# Changing a minibinder against 2-C-methyl-D-erythritol 4-phosphate cytidylyltransferase

The target is 2-C-methyl-D-erythritol 4-phosphate cytidylyltransferase from Chloroflexota.

Target sequence: MGEIVGAIIVSAGFSTRMKGIEKAIFEMDGVPLVIRTAQVFERNPEVDEIVLVVRNEHLRSLRSVIEEYNFTKIKAICIGGRTRRDSVKIGLETLSSSTWVIVHDGARPMVTNDLIVKGLKMARKTGAATPGLPPKDAIKMVTPKSMVIETLERDSVVSVQTPQTFRREILERAHKEFIGDAVDDAVMVEKIGIQVAVYPGSHTNMKVTTPEDLKFLEVLMKG

Starting binder: MSKKKYNFDIEASPEALEEMNKIIIEMGGEPINEKDGKRITDEQYDYFLEYEEKYKKKKKKKQ

In silico complex, binder last:
């Protein structure tokens, strides 16, 4: 029986700003970061299909650029929803045949095949997996007025990344049953009572959200 | 008539389609409807892009 692995690459949800200011697509060496990210998934033999979920103002340019890169696994480009959760839900519904679903930030182009494959391996054991790294700095719990309550045990916390990998029915159930917004898909799964396994992340798997992050990415790619 | 065909579908959330249609209507066009619940055709998207260009030009002149 063939398992079908689908990837949802989220590059931002629907823009709520119709003020005539469009956010530019982050690029490196003339290539949009979401395209660089999609290429990793395209080249991975474990990945069968890809859906991109992008900002509405980016779709017109990305539609043309994708044709230039000879993608074979991209099934659709979706215009995202109001939240990241809504954008993932749209992508999940579009991947109607997938039995395993990977959710990944389009702004993480340094994801590796190894990180993707380890996530699939872990999810096959447990149903849900996320990469994580121990924090480098001490982590403090604070009040709203920025006063320290306590220091969290570093051995008991991780900073999570994507790709996050789920058995399809687990992710579908989480999106149906969880109420509210969510910072990632793993939190929705945990809140409906399903354990999420953590596997080692990568220090180079950074998320690019600022121009300064793009400068760091450029250094990483040269090294 | 479609001017260009792509190897992938375009999907729009209800919220995204609503915002697209606001622009179309403001610029004097007829709104578009989703196909198969949320899919839009290349022709529908190209139709939207024509109105989006008009909208951007109008907003530029007011600034």
């Amino acid at each position: 029986m063939g398992e079908i692995v689908g990837a949802i690459i989220v590059s931002a949800g629907f823009s709520t700003r119709m003020k005539g200011i469009e956010k530019a697509i982050f690029e490196m060496d003339g290539v949009p970061l979401v395209i660089r990210t999609a290429q990793v998934f395209e080249r991975n033999p474990e990945v069968d299909e890809i859906v991109l979920v992008v900002r509405n103002e980016h779709l017109r340019s990305l539609r043309s650029v994708i044709e230039e890169y000879n993608f074979t696994k991209i099934k659709a480009i979706c215009i995202g929803g109001r939240t990241r959760r809504d954008s993932v839900k749209i992508g999940l519904e579009t991947l109607s045949s997938s039995t395993w679903v990977i959710v990944h930030d389009g702004a993480r182009p340094m994801v590796t095949n190894d990180l993707i494959v380890k996530g699939l391996k872990m999810a096959r054991k447990t149903g849900a997996a996320t990469p994580g790294l121990p924090p480098k700095d001490a982590i403090k719990m604070v009040t709203p007025k920025s006063m320290v309550i306590e220091t969290l045990e570093r051995d008991s916390v991780v900073s999570v990344q994507t790709p996050q990998t789920f058995r399809r029915e687990i992710l579908e159930r989480a999106h149906k049953e969880f109420i509210g917004d969510a910072v990632d898909d793993a939190v929705m799964v945990e809140k409906i009572g399903i354990q999420v396994a953590v596997y080692p992340g990568s220090h180079t798997n950074m998320k690019v959200t600022t121009p300064e992050d793009l400068k760091f990415l450029e250094v990483l790619m040269k090294g | 008539m479609s001017k260009k065909k792509y190897n992938f579908d375009i999907e729009a959330s209800p919220e995204a389609l609503e915002e697209m249609n606001k622009i179309i209507i403001e610029m004097g066009g007829e709104p578009i409807n989703e196909k198969d619940g949320k899919r839009i055709t290349d022709e529908q998207y190209d139709y939207f892009l024509e109105y989006e260009e008009k909208y951007k030009k109008k907003k530029k002149k007011k600034q």

Every structure and binding outcome here is computed, and none has been measured.

## A12R/K38V

The binder's strand residue A12 rests on target I79, and its loop residue K38 forms a salt bridge with target E93. Would A12R/K38V bind less well than the running best, here the starting design?

Yes, far less well, by prediction. No reliable binding pose emerges. Arginine may crowd I79 and valine cannot keep the salt bridge, but either change could be responsible.

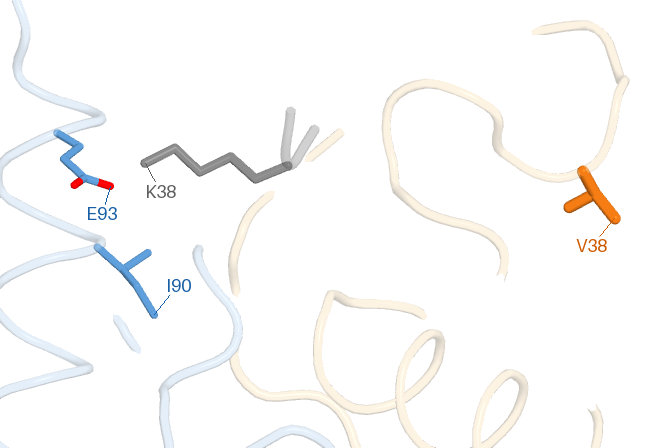
K38V near target I90 and E93, with the variant laid onto the earlier pose, the old side chain gray, the new one orange and target residues blue. Throughout, dashed lines are the polar contacts of just the one model drawn; the text goes by what most predictions agree on, which may be fewer bonds.

## F8Y/Y45Q/E52Y

Binder F8, in a loop, nestles among target R63, I66, I74 and I77. On the binder's second helix, Y45 touches target L59, R63 and the R60 backbone, while E52 pairs with R60. Does F8Y/Y45Q/E52Y hurt or help binding?

It is predicted to hurt, and the placement becomes uncertain. Added polarity at hydrophobic contacts and a lost charge pair are both plausible causes.

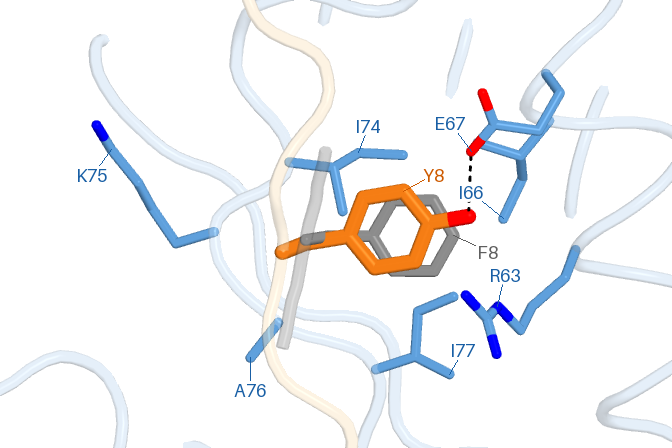
F8Y with target R63, I66, I74 and I77.

## E11V

Binder E11 makes backbone hydrogen bonds with the target's strand at I77 and I79, and lies against target C78 and T94. Would E11V be an upgrade?

Yes, a large predicted upgrade, and it becomes the running best. V11 keeps the backbone bonds and packs against target C78 and I90, while binder S13 gains a hydrogen bond to the target's I79 backbone. Valine favors strands and probably suits this nonpolar patch better than a charged group.

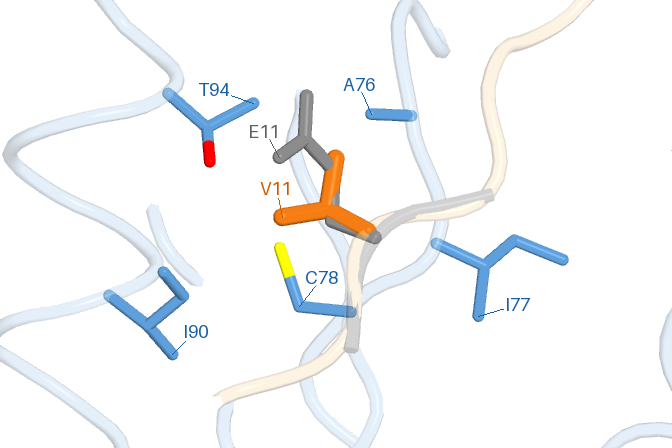
E11V with target I77, C78, I90 and T94.

## D9E/A16G

Binder D9 pairs its backbone with target K75 and I77, and A16, in the first helix, touches target I79. Would D9E/A16G bind less well than the running best?

No, it is predicted to bind about as well, and is not kept. E9 retains the backbone bonds, which need no particular side chain. G16 only grazes target N56, I79 and G80, suggesting that alanine's methyl group contributes little.

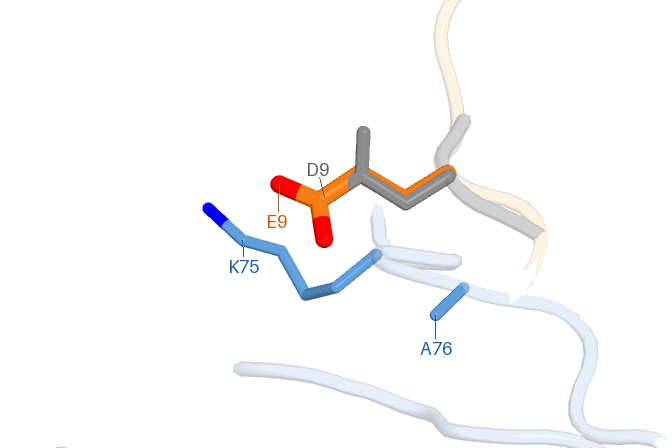
D9E beside target K75 and A76.

## A12P/F48Y

Binder A12 now only brushes target I79, and F48, in the second helix, leans on target N56. Does A12P/F48Y hurt or help?

It helps in the prediction, and both changes join the running best. P12 packs against I79, and Y48 adds a hydrogen bond to N56. Proline may stiffen the strand's end while tyrosine's hydroxyl finds a polar partner, but neither is tested alone.

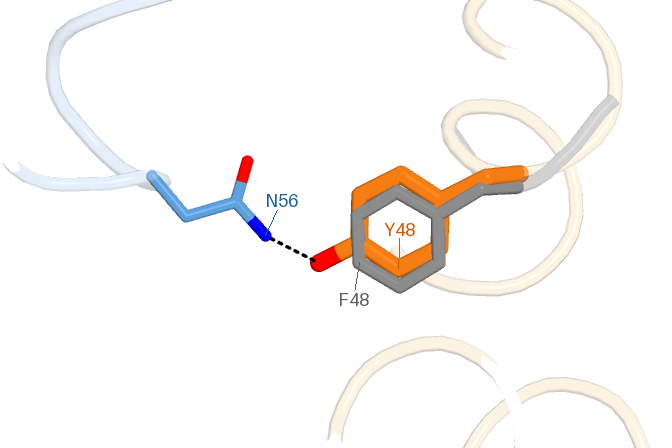
F48Y beside target N56.

## K59L

Binder K59, in the second helix, has no lasting contact with the target. Suppose it became leucine: would binding improve?

No, the prediction is a wash, and K59 stays. Leucine makes no steady contact either, so it presumably has nothing to pack against.

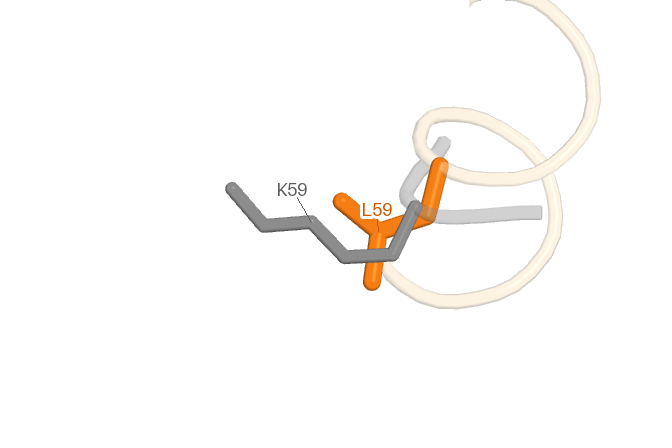
K59L, with no target residue near enough to draw.

## Y45I/L49R

Binder Y45 hydrogen-bonds to target N56 and packs against L59 and R63, while binder L49 lies along target R60. Would Y45I/L49R bind less well than the running best?

Yes, predicted binding is weaker. I45 hardly reaches L59 and R63, and binder D46 loses its salt bridge to R63. R49 hydrogen-bonds to N56 but puts a positive charge near R60, so repulsion may add to the looser packing.

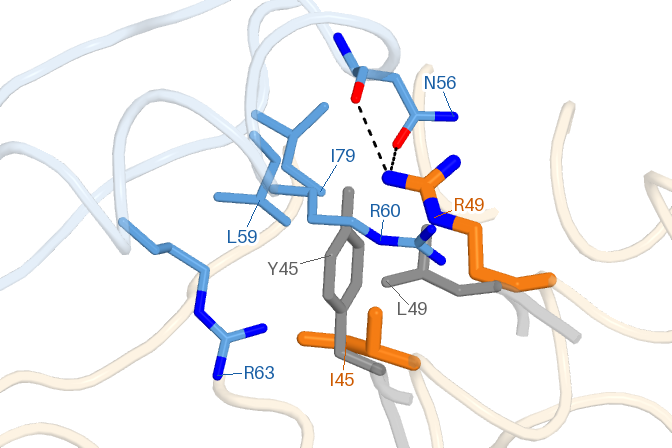
Y45I/L49R with target N56, L59, R60 and R63.

## Y6R/N7Q/L49K

In the binder's opening loop, Y6 lies against target R63 and E67, and N7 skims target E67 and I74. Binder L49 touches target R60. Does Y6R/N7Q/L49K hurt or help?

It is expected to hurt. R6 trades tyrosine's packing for a hydrogen bond to the target's F71 backbone, Q7 finds no steady partner, and K49 still touches R60. The lost aromatic contact and a lysine beside arginine could both contribute.

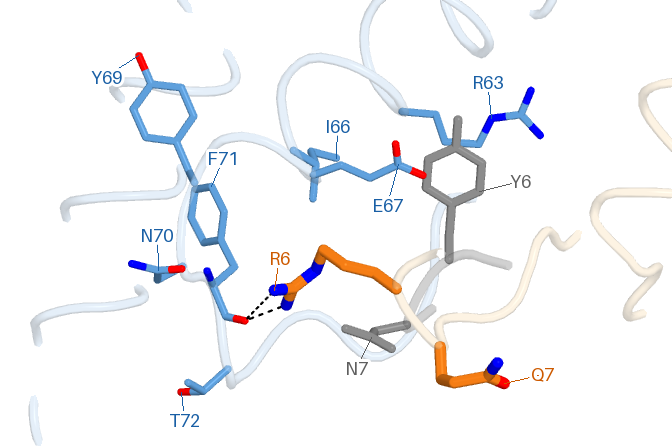
Y6R/N7Q near target R63, E67 and F71.

## V11M/D42P/E52R

Binder V11 packs against target C78 and I90. Binder D42 and E52, on the second helix, form salt bridges with target R63 and R60, respectively. Would V11M/D42P/E52R be an upgrade?

No, a predicted downgrade. M11 keeps the strand pairing but loses I90, P42 scarcely meets R63, and R52 reaches the target's N56 backbone while bringing like charge near R60. Binder E53 picks up R60, which apparently does not compensate.

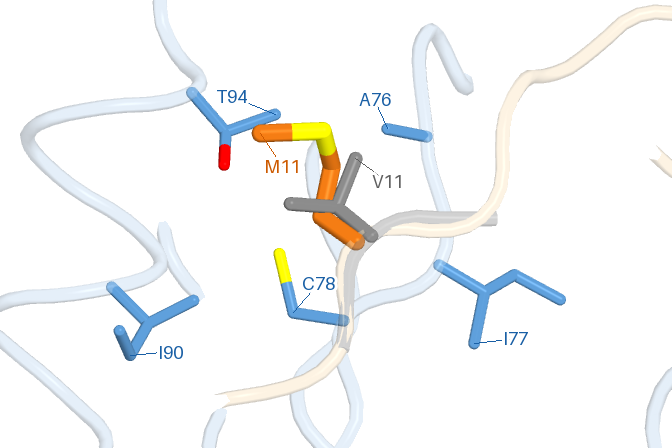
V11M with target I77, C78 and I90.

## E53D

Binder E53, in the second helix, has no steady target partner. Would E53D bind less well than the running best?

No, about as well in the model, so it is not adopted here. D53 does form a salt bridge with target R60. Binder E52 already pairs with that arginine, so another acid may add little.

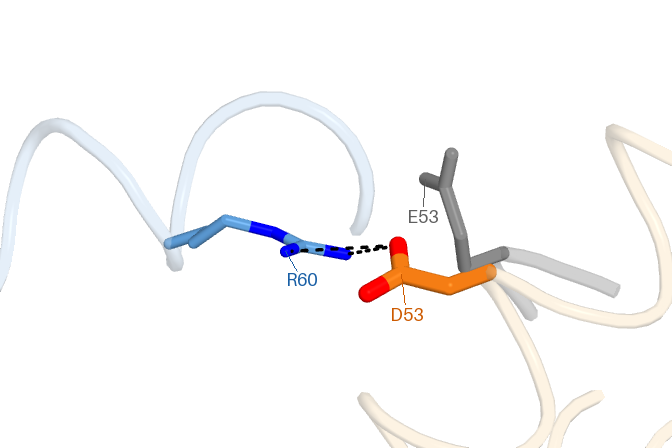
E53D beside target R60.

## F8E/V11E/D42E

Binder F8 sits among target R63, I66, I74 and I77, V11 meets target C78 and I90, and D42 pairs with R63. Does F8E/V11E/D42E hurt or help?

It hurts badly in the prediction, leaving no dependable pose. Reversing the favorable E11V change probably explains part of this, and a charge among the isoleucines at binder position 8 may add to it.

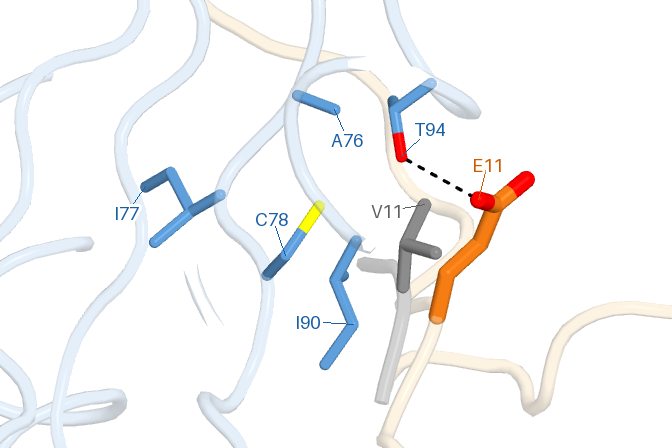
V11E with target I77, C78 and I90.

## F8S/V11A

Binder F8 covers the target's hydrophobic patch around I66 and I77, and V11 covers target C78 and I90. Suppose both shrank, as F8S/V11A: would that be an upgrade?

No, a large predicted downgrade, with no trustworthy pose. Smaller side chains probably leave these surfaces poorly covered, though the two effects cannot be separated.

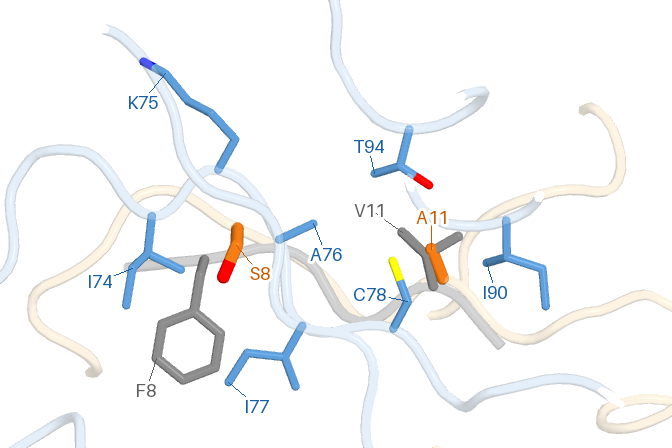
F8S/V11A with target I74, I77, C78 and I90.

## L49Y/E52P

Binder L49 packs against target R60, and E52 pairs with its charge. Would L49Y/E52P bind less well than the running best?

Yes, computed binding is weaker. Y49 contacts target N56 and L59 instead, P52 has no steady partner, and binder Y6 slips off target R63 and E67. Proline removes the salt bridge and may also distort the helix.

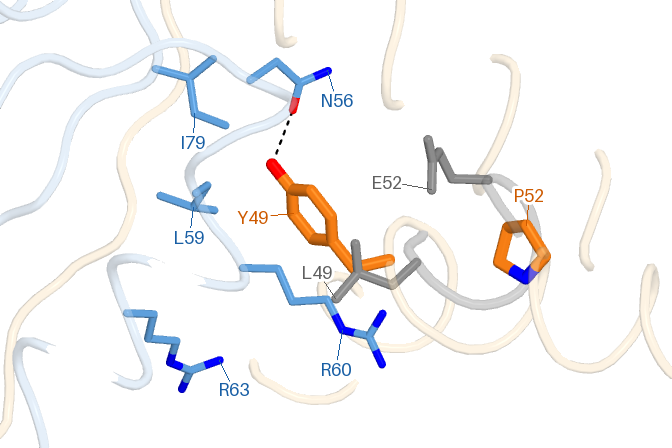
L49Y/E52P with target N56, L59 and R60.

## E15S/E34P/E53D

Binder E15, in the first helix, sits near the like-charged target D86. Binder E34, in a loop, and E53 have no steady target contacts. Does E15S/E34P/E53D hurt or help?

It is predicted to help, and all three changes enter the running best. S15 packs against target R82, D53 pairs with target R60, and P34 has no steady contact. Since E53D alone made little difference, relieved repulsion at D86 or a stiffer loop seems the likelier cause.

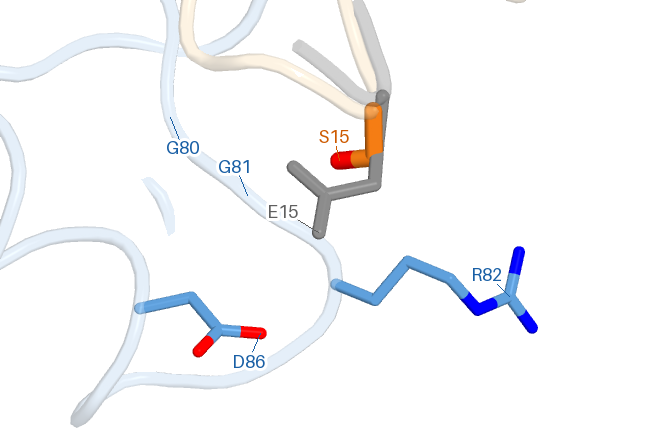
E15S near target R82 and D86.

## Y45V

Binder Y45 hydrogen-bonds to target N56 and packs against L59 and R63. Would Y45V be an upgrade?

No, more of a wash by prediction, and Y45 stays. Valine keeps the packing without the hydrogen bond, and binder I10 gains contacts with target L59 and I77. Tyrosine thus seems dispensable, which casts more suspicion on L49R in the earlier Y45I/L49R candidate.

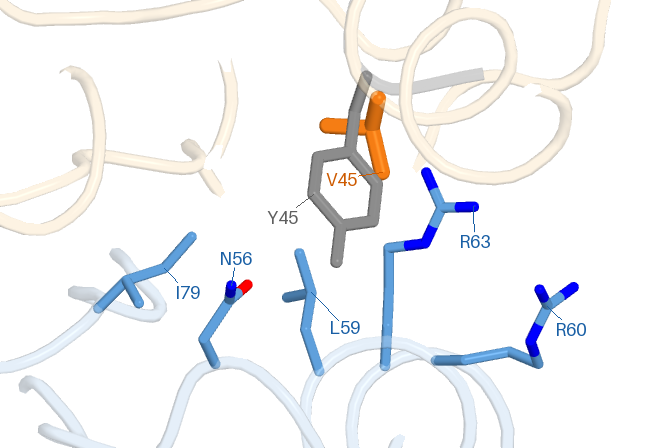
Y45V with target N56, L59 and R63.

## D53Y

Binder D53 forms a salt bridge with target R60. Would D53Y bind less well than the running best?

No, it is modelled to bind about as well, and D53 remains. Y53 has no steady target contact, which again suggests that this salt bridge matters little.

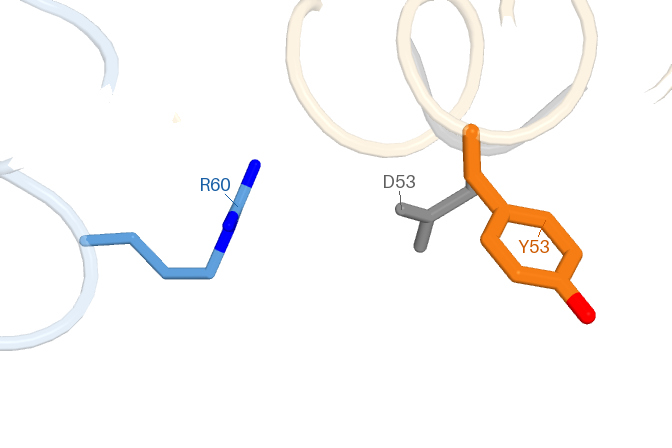
D53Y near target R60.

## F8T/D9T

Binder F8 packs against target R63, I66 and I77. Binder D9 pairs its backbone with target K75 and I77 and touches A76. Does F8T/D9T hurt or help?

Neither, according to the prediction, so it is not kept. T8 hydrogen-bonds to R63 and touches target I74 and K75, T9 preserves the strand pairing, and binder N7 gains hydrogen bonds to target E67. These polar contacts may offset the lost ring, so F8 need not explain the earlier losses.

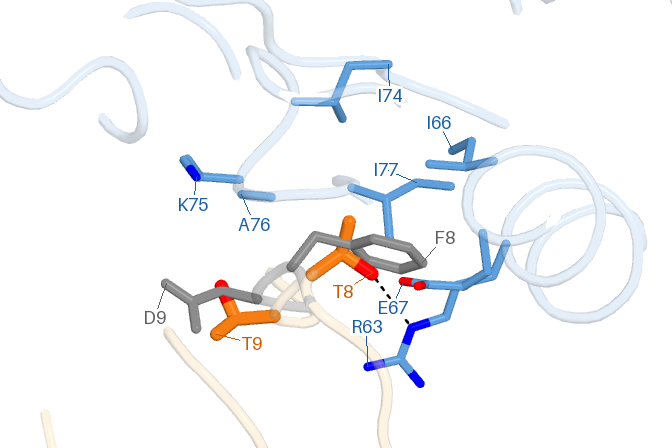
F8T/D9T with target R63, E67, I74, K75 and I77.

## What this target asks of a binder

The best design overall carries E11V/A12P/E15S/E34P/F48Y/E53D. It is predicted to bind far better than the start, with a confidently modelled interface.

Final binder: MSKKKYNFDIVPSPSALEEMNKIIIEMGGEPINPKDGKRITDEQYDYYLEYEDKYKKKKKKKQ

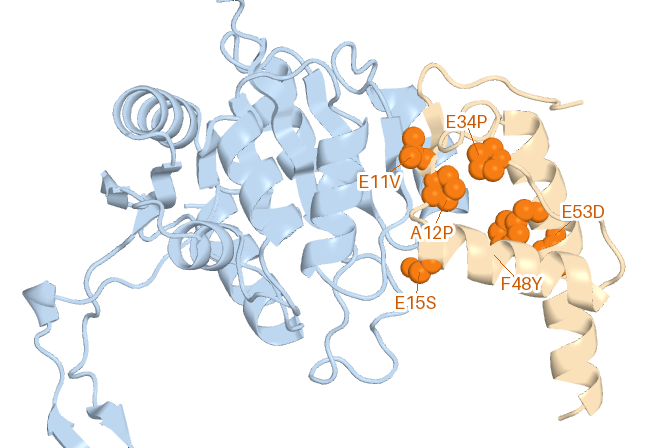
The whole final complex, with the target pale blue, the binder pale orange and side chains changed from the start as orange spheres.

The predictions favor a binder strand whose positions 9 and 11 pair with the target backbone at K75, I77 and I79. The clearest preference is for valine over glutamate at binder position 11, against target C78 and I90. Position 9 tolerates aspartate, glutamate or threonine, and position 8 accepts phenylalanine or, alongside T9, threonine.

The binder's second helix covers target N56, L59, R60 and R63. Tyrosine or valine serves at position 45. Grouped changes favor keeping leucine at 49 and acids at 42 and 52, and support proline at 12, tyrosine at 48 and a small neutral residue at 15. Binder positions 53 and 59 appear to matter little.

The predictions argue against charge at binder position 11 and, less directly, against positive charge near target R60, an acid near target D86, proline at binder positions 42 or 52, and shrinking positions 8 and 11 together.